# A Nanobody Against a Maribacter Receiver Domain

A largely helical surface that mixes greasy side chains with charged ones poses a double problem: a binder must shield the former from water without stranding the latter. The target here, a response regulator receiver domain-containing protein from Maribacter, offered such a site.

Target sequence: MIQTIAIIDDDDIYRFASKRIINATNRTKNIQTYSNGEKAINFFEENLGHPHNLPDIIFLDLNMPIIDGWQFLDMFKLLKPKINKNIPIYIFSSSINPDDLIASKQIEEVSNYLVKPITEEKFLNIIDNLEIS

Starting nanobody: EVQLVESGGGLVQPGGSLRLSCAASGRSISIYDVGWFRQAPGQEREFVALITSSGGSTDYSDSAKGRFTISRDNAKNTVYLQMNSLKPEDTGVYFCAAFNFAPELESYWGQGTQVTVSS

Backbone model:
């Protein structure tokens, strides 16, 4: 059981549909959604002293307006030393882009790069790997 | 490949009713989940109602429950949103969206129809 998952994606349908899929698994208690990286970063900054309010996993889209996924990762890297828990980030992309795949592997905070959409199978694989006992 | 056109919006007094239509062309709407979303000025687009392709099950936002009913007429290739007991807070542009996840995410939006509830 994961307490909190964050979905950061500018696509209203994708955020809605992803939330439905994840909730149907009954493997998380709370799902935060953000339509852009700025809103997500602002919430995280406001909650640095309250790690229970911060997500345990982030699902991140790269192509977003205002603050794209790469800019979000840069800003998150600056916040990470102030956050008192590990928050793995999984990138979900609509396209196969070898340059983005290579770039994502250079980023310590990124645990994997996956193709959209999130599915029950992809989600359960992520959760089961994190719950290795 | 699917084009969606909303209609049925307008100006209505509080407590009134409207029926929105989402007419699809290009492909059958029967293979898609269809949702209604709305957007007030300066606000993010929010979920209102959903009807699934399989079995036609429905879901509603807390604000829509008990007042709004989504339905599907596959013979007319159309999805409806019956809105009763309208409140000023329901004012906004209403969009229908059709989507499914197989094999990749397909999603299509309509252009939106204005609903204004004013006293």
């Amino acid at each position: 059981m994961i307490q909190t998952i964050a979905i950061i994606d500018d696509d209203d349908i994708y955020r809605f549909a992803s939330k439905r899929i994840i909730n149907a698994t009954n493997r998380t208690k709370n799902i935060q959604t953000y339509s852009n990286g700025e809103k997500a970063i602002n919430f995280f900054e406001e909650n640095l002293g309250h790690p229970h309010n911060l997500p345990d996993i982030i699902f991140l889209d790269l192509n977003m307006p205002i603050i794209d996924g790469w800019q979000f990762l840069d800003m998150f890297k600056l916040l990470k030393p102030k956050i008192n828990k590990n928050i793995p980030i999984y990138i979900f992309s609509s396209s196969i882009n070898p340059d983005d795949l290579i770039a994502s592997k250079q980023i310590e905070e990124v645990s994997n790069y996956l193709v959209k959409p999130i599915t029950e199978e992809k989600f359960l694989n992520i959760i089961d790997n994190l719950e290795i006992s | 490949e699917v084009q969606l056109v909303e209609s049925g919006g307008g100006l209505v007094q509080p407590g009134g009713s409207l029926r929105l239509s989402c007419a699809a062309s290009g492909r059958s709407i029967s293979i898609y989940d269809v949702g209604w979303f709305r957007q007030a000025p300066g606000q993010e687009r929010e979920f209102v109602a959903l009807i699934t392709s399989s079995g036609g099950s429905t879901d509603y936002s807390d604000s829509a429950k008990g007042r709004f009913t989504i339905s599907r007429d596959n013979a007319k290739n159309t999805v409806y949103l019956q809105m009763n007991s309208l409140k000023p807070e329901d004012t906004g542009v209403y969009f229908c969206a059709a989507f499914n996840f197989a094999p990749e995410l397909e999603s299509y939006w309509g252009q939106g129809t204005q609903v204004t509830v004013s006293s």

Numbering runs sequentially along each chain, without an antibody scheme. All structures and binding outcomes were computed predictions, and none was measured.

Initially, the binder's framework residues Phe37, Phe47 and Trp109 covered the target's Ile13 and Phe16, while Glu44 and Arg45 formed salt bridges with target Lys39 and Asp12. CDR3 reached across to target Pro117. Every swap was made in the binder, and each mutant was compared with the parent sequence, the best design up to that point.

## 1. p.Ala102Asp

Ala102, in CDR3, had no lasting contact with the target. The model suggested that p.Ala102Asp left affinity far lower than before. No reliable complex emerged, so contacts could not explain the loss. The carboxylate may have been costly to strip of water, or may have disturbed the loop.

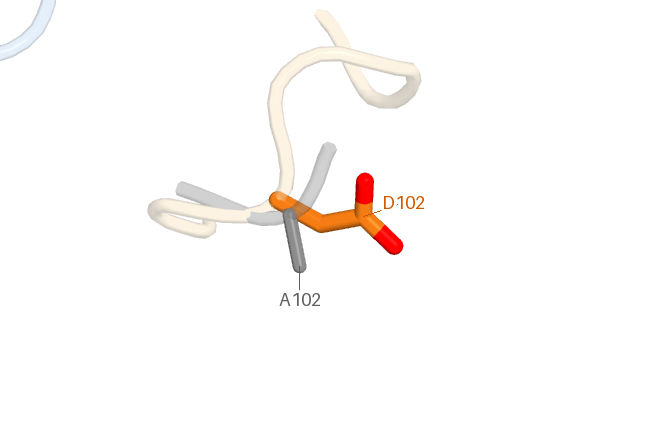
The p.Ala102Asp swap overlaid on the parent's pose, with no target residue near enough to draw; close-ups show old side chains gray, new ones orange and target residues blue. In every panel, a dashed line is a polar contact in that particular model; the discussion ignores those that don't recur across predictions.

## 2. p.Ala102Ser/p.Ser107Tyr

Both swaps lay in CDR3, where Ala102 had no steady partner and Ser107 rested against target Ile13. Predicted binding moved sharply downward, and the model could not place the mutant with confidence. A tyrosine ring may have crowded Ile13, though either swap could have been responsible.

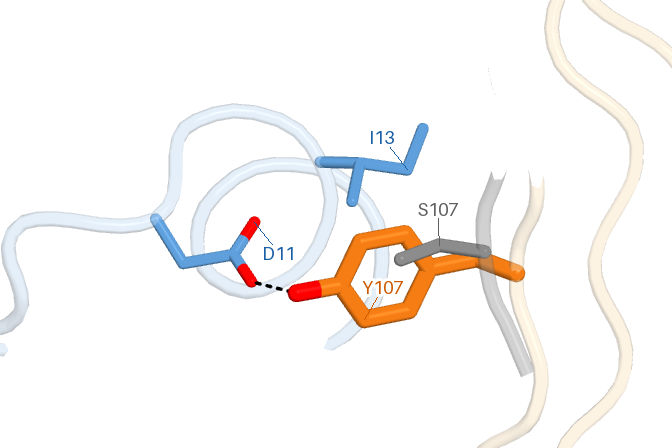
The p.Ser107Tyr swap with target Asp11 and Ile13.

## 3. p.Phe99Ala/p.Phe101Tyr

In CDR3, Phe99 covered target Ile13, Phe16 and Ala17, while Phe101 met Ala17, Ile21 and Pro117. Following these swaps, the binder was predicted to bind much more weakly, with no dependable binding geometry. Removing the Phe99 ring plausibly hollowed out the nonpolar core, but the added hydroxyl at 101 could also have contributed.

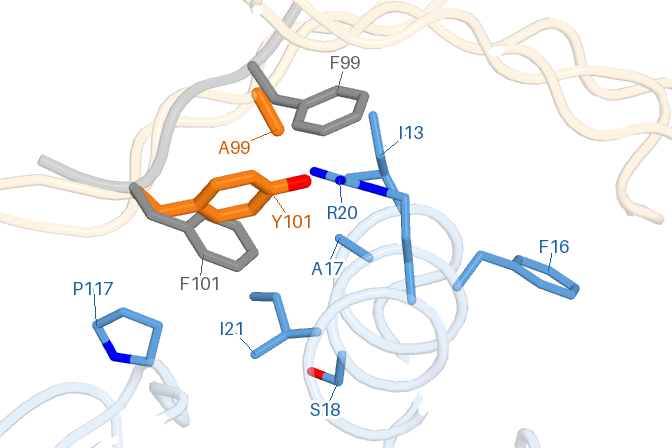
The p.Phe99Ala/p.Phe101Tyr swaps with target Ile13, Phe16, Ala17, Arg20, Ile21 and Pro117.

## 4. p.Leu105Gln/p.Ser107Phe

CDR3's Leu105 lay against target Tyr14 and Pro117, and Ser107 against Ile13. Our calculations indicated that the pair strongly disfavored complex formation. The mutant's placement was uncertain. A polar amide may have suited those two rings less than leucine did, and phenylalanine may have been too bulky at 107.

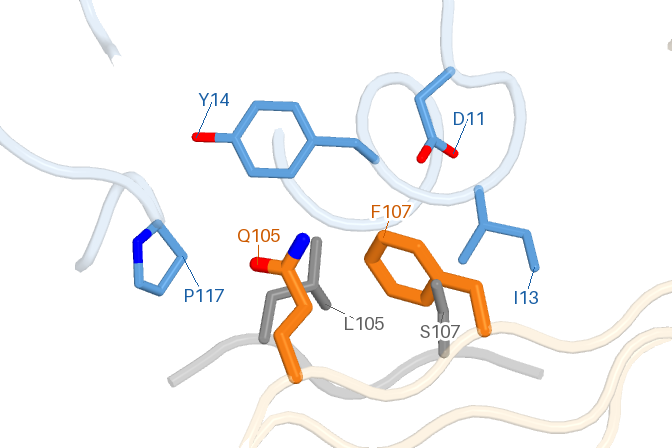
The p.Leu105Gln/p.Ser107Phe swaps with target Asp11, Ile13, Tyr14 and Pro117.

## 5. p.Leu50Asn

Leu50, in CDR2, nestled against target Phe16 and Arg20. The model put affinity after p.Leu50Asn far below the parent's and found no convincing complex. Since asparagine is close to leucine in size, the likely cause was the loss of a nonpolar surface against the phenyl ring and the arginine's hydrocarbon stem.

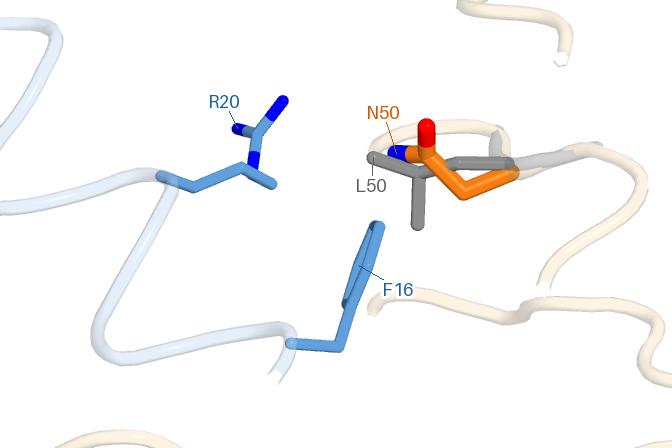
The p.Leu50Asn swap overlaid on the parent's pose, with target Phe16 and Arg20.

## 6. p.Phe101Val

The ring of Phe101 spanned target Ala17, Ile21 and Pro117. With p.Phe101Val, the direction of predicted binding was upward, and this mutant became the parent sequence. Valine retained only Pro117, so the contacts did not account for the gain. Perhaps the rigid ring had fitted awkwardly between the target's helix and loop.

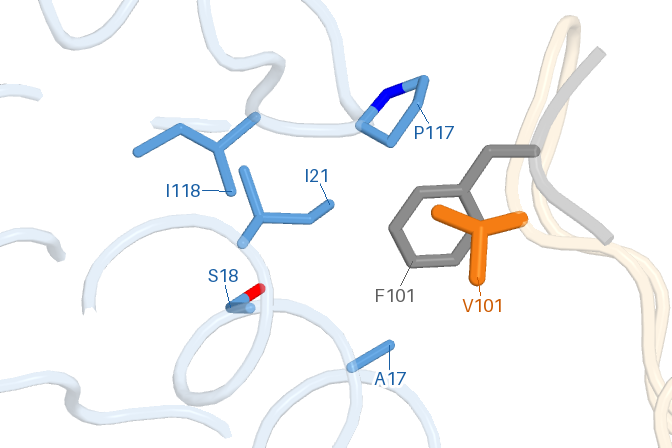
The p.Phe101Val swap with target Ala17, Ser18, Ile21, Pro117 and Ile118.

## 7. p.Ala97Glu/p.Ser107Arg

These two small CDR3 residues both touched target Ile13. With both replaced, the binder was expected to bind far more weakly, and no trustworthy complex was obtained. Long, charged side chains were probably poor neighbors for an enclosed isoleucine, although their separate effects remained unknown.

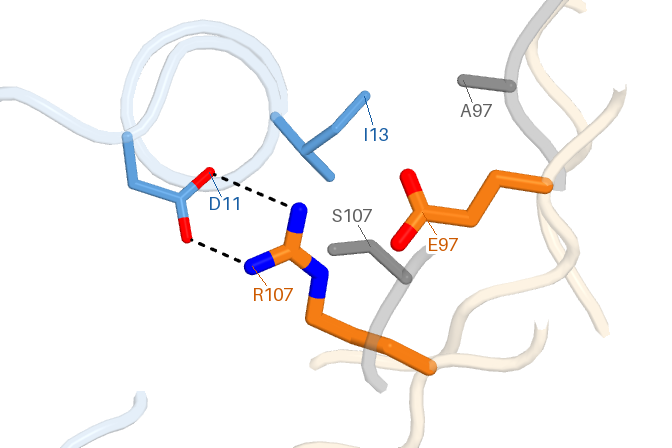
The p.Ala97Glu/p.Ser107Arg swaps with target Asp11 and Ile13.

## 8. p.Val101Met/p.Ala102Phe

Val101 touched only target Pro117, and Ala102 had no steady contact. Our calculations indicated that these swaps favored complex formation, and both entered the parent sequence. Met101 reached target Tyr14, Ala17, Ile21 and Pro117, while Phe102 lay on Ile21, Pro117 and Thr119. A flexible chain beside a broad ring apparently covered this mostly nonpolar patch more fully, though neither swap could be credited alone.

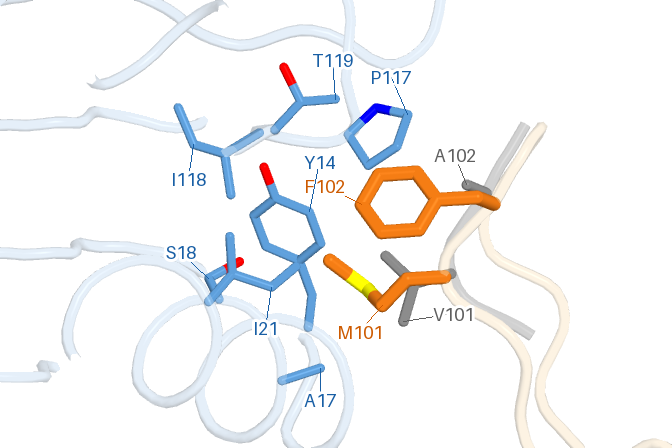
The p.Val101Met/p.Ala102Phe swaps with target Tyr14, Ala17, Ile21, Pro117 and Thr119.

## 9. p.Met101Ile/p.Pro103Val

Met101 bridged target Tyr14, Ala17, Ile21 and Pro117, whereas its CDR3 neighbor Pro103 only grazed Pro117. The model suggested that the swaps left affinity much lower than before. Ile101 met just Ile13 and Ala17, and Val103 had no persistent partner. The binder's Phe102 also lost target Thr119, and Leu105 lost Tyr14. These wider changes suggested a shifted loop, perhaps because proline's backbone restraint was gone or isoleucine fitted differently.

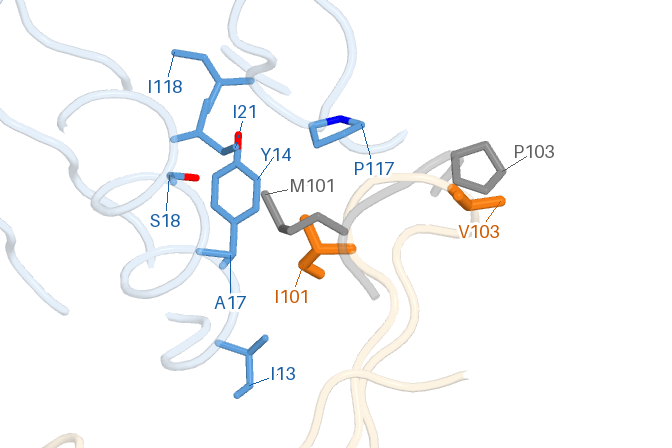
The p.Met101Ile/p.Pro103Val swaps with target Ile13, Tyr14, Ala17, Ile21 and Pro117.

## 10. p.Ser107Lys

Ser107 still sat against target Ile13. For p.Ser107Lys, predicted binding went downward. Lysine kept the Ile13 contact and added packing and a salt bridge with target Asp11. The new ion pair evidently did not repay the cost of desolvating and accommodating a long side chain.

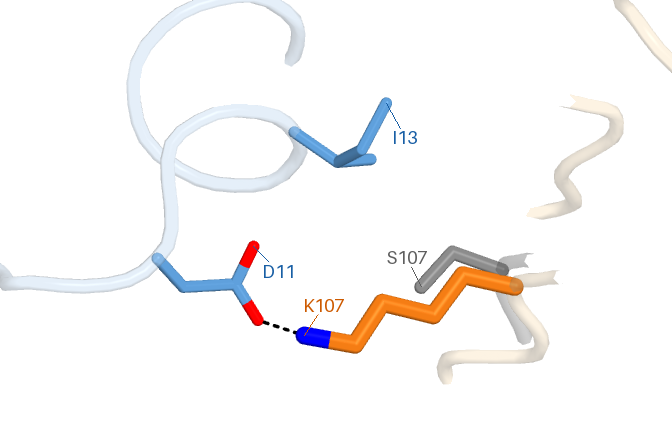
The p.Ser107Lys swap with target Asp11 and Ile13.

## 11. p.Leu50Val/p.Phe102Ile

Leu50 contacted target Phe16 and Arg20, and Phe102 covered Ile21, Pro117 and Thr119. Following these swaps, modelled binding was much weaker. Val50 kept Phe16 but lost Arg20, while Ile102 left Ile21 and merely brushed Pro117 and Thr119. Both replacements were nonpolar, so reduced reach and altered shape were the likelier faults, in unknown proportion.

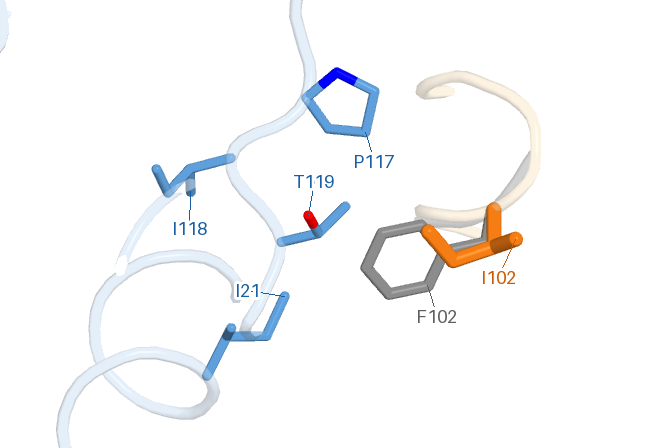
The p.Phe102Ile swap with target Ile21, Pro117, Ile118 and Thr119.

## 12. p.Leu50Phe/p.Asp59His

In CDR2, Leu50 leaned on target Phe16 and Arg20, and Asp59 formed a salt bridge with that same arginine. Our calculations indicated that the swaps heavily disfavored complex formation, leaving the binding mode unresolved. Histidine removed the arginine's countercharge and phenylalanine added bulk beside it, and either might have sufficed.

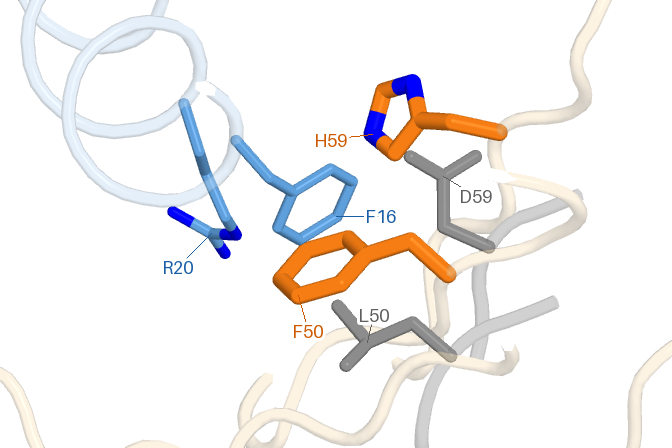
The p.Leu50Phe/p.Asp59His swaps with target Phe16 and Arg20.

## 13. p.Ser107Thr

This swap added a methyl group to the serine adjoining target Ile13. The model suggested that it left affinity lower than before. Threonine still touched Ile13, so the contacts gave no explanation. Together with the losses in every other mutant at 107, the result suggested little tolerance for anything larger than serine.

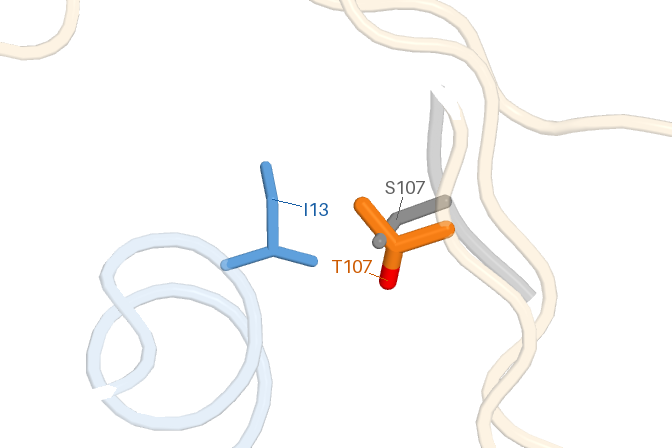
The p.Ser107Thr swap with target Ile13.

## 14. p.Ile31Thr/p.Asn100Arg

Neither Ile31 in CDR1 nor Asn100 in CDR3 had a stable contact with the target. The predicted direction of binding was upward, and both swaps joined the parent sequence. The new residues made no steady contacts either. An indirect effect on loop shape or overall charge was possible, but could not be assigned to one swap.

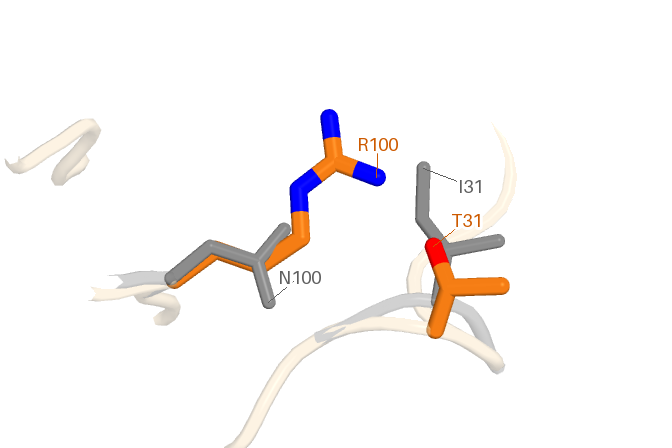
The p.Ile31Thr/p.Asn100Arg swaps, with no target residue near enough to draw.

## 15. p.Leu50Arg/p.Ser107Glu

Leu50 lay against target Phe16 and Arg20, and Ser107 against Ile13. Following these swaps, the binder was predicted to bind far more weakly and could not be positioned reliably. Each plausibly brought like charges together, Arg50 near target Arg20 and Glu107 near target Asp11, while also crowding a nonpolar contact.

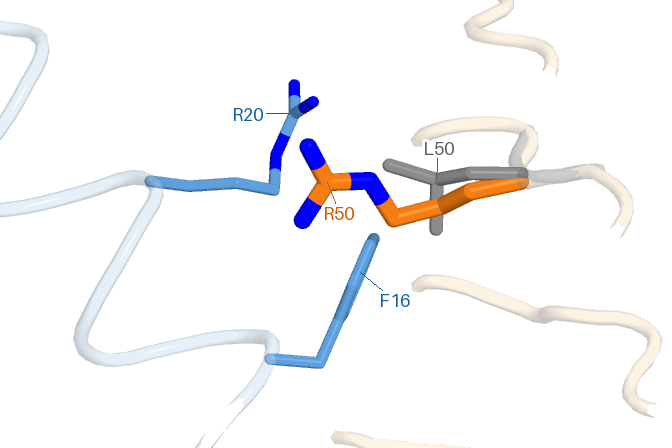
The p.Leu50Arg swap overlaid on the parent's pose, with target Phe16 and Arg20.

## What the target asked of a binder

The best design was mutant 14, which differed from the start by p.Ile31Thr/p.Asn100Arg/p.Phe101Met/p.Ala102Phe. Its predicted binding was far better, and its interface was modelled with confidence.

Final nanobody: EVQLVESGGGLVQPGGSLRLSCAASGRSISTYDVGWFRQAPGQEREFVALITSSGGSTDYSDSAKGRFTISRDNAKNTVYLQMNSLKPEDTGVYFCAAFRMFPELESYWGQGTQVTVSS

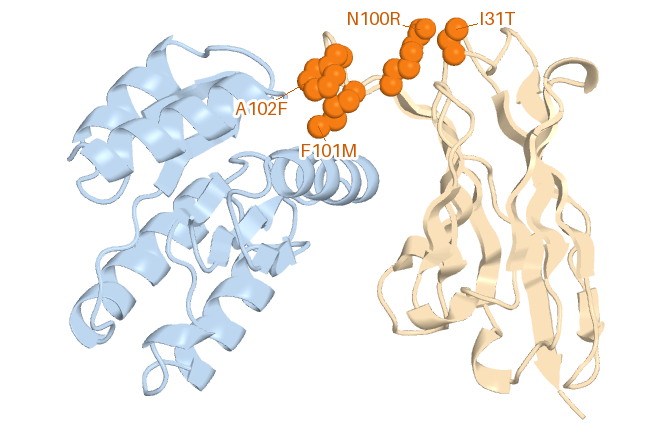
The final complex, with the target pale blue, the binder pale orange and side chains differing from the start as orange spheres.

The predictions favored nonpolar cover for target Ile13 and Phe16, supplied by the binder's Phe37, Phe47, Phe99 and Trp109, with leucine at 50 and small residues at 97 and 107. Over target Tyr14, Ile21 and Pro117, they favored flexible Met101 paired with aromatic Phe102, alongside Leu105 and a retained Pro103. The binder's Glu44, Arg45 and Asp59 answered target Lys39, Asp12 and Arg20, although the framework positions were never varied and Asp59 was never tested alone. Thr31 and Arg100 were favored together for reasons the contacts did not reveal.

The clearest things to avoid, according to single swaps, were aspartate at 102, polar asparagine at 50 and enlargement at 107, even when that added a salt bridge. Paired swaps also cautioned against removing the ring at 99 or placing charge at 97. Overall, the predictions favored a well-fitted nonpolar surface over a mere increase in contacts.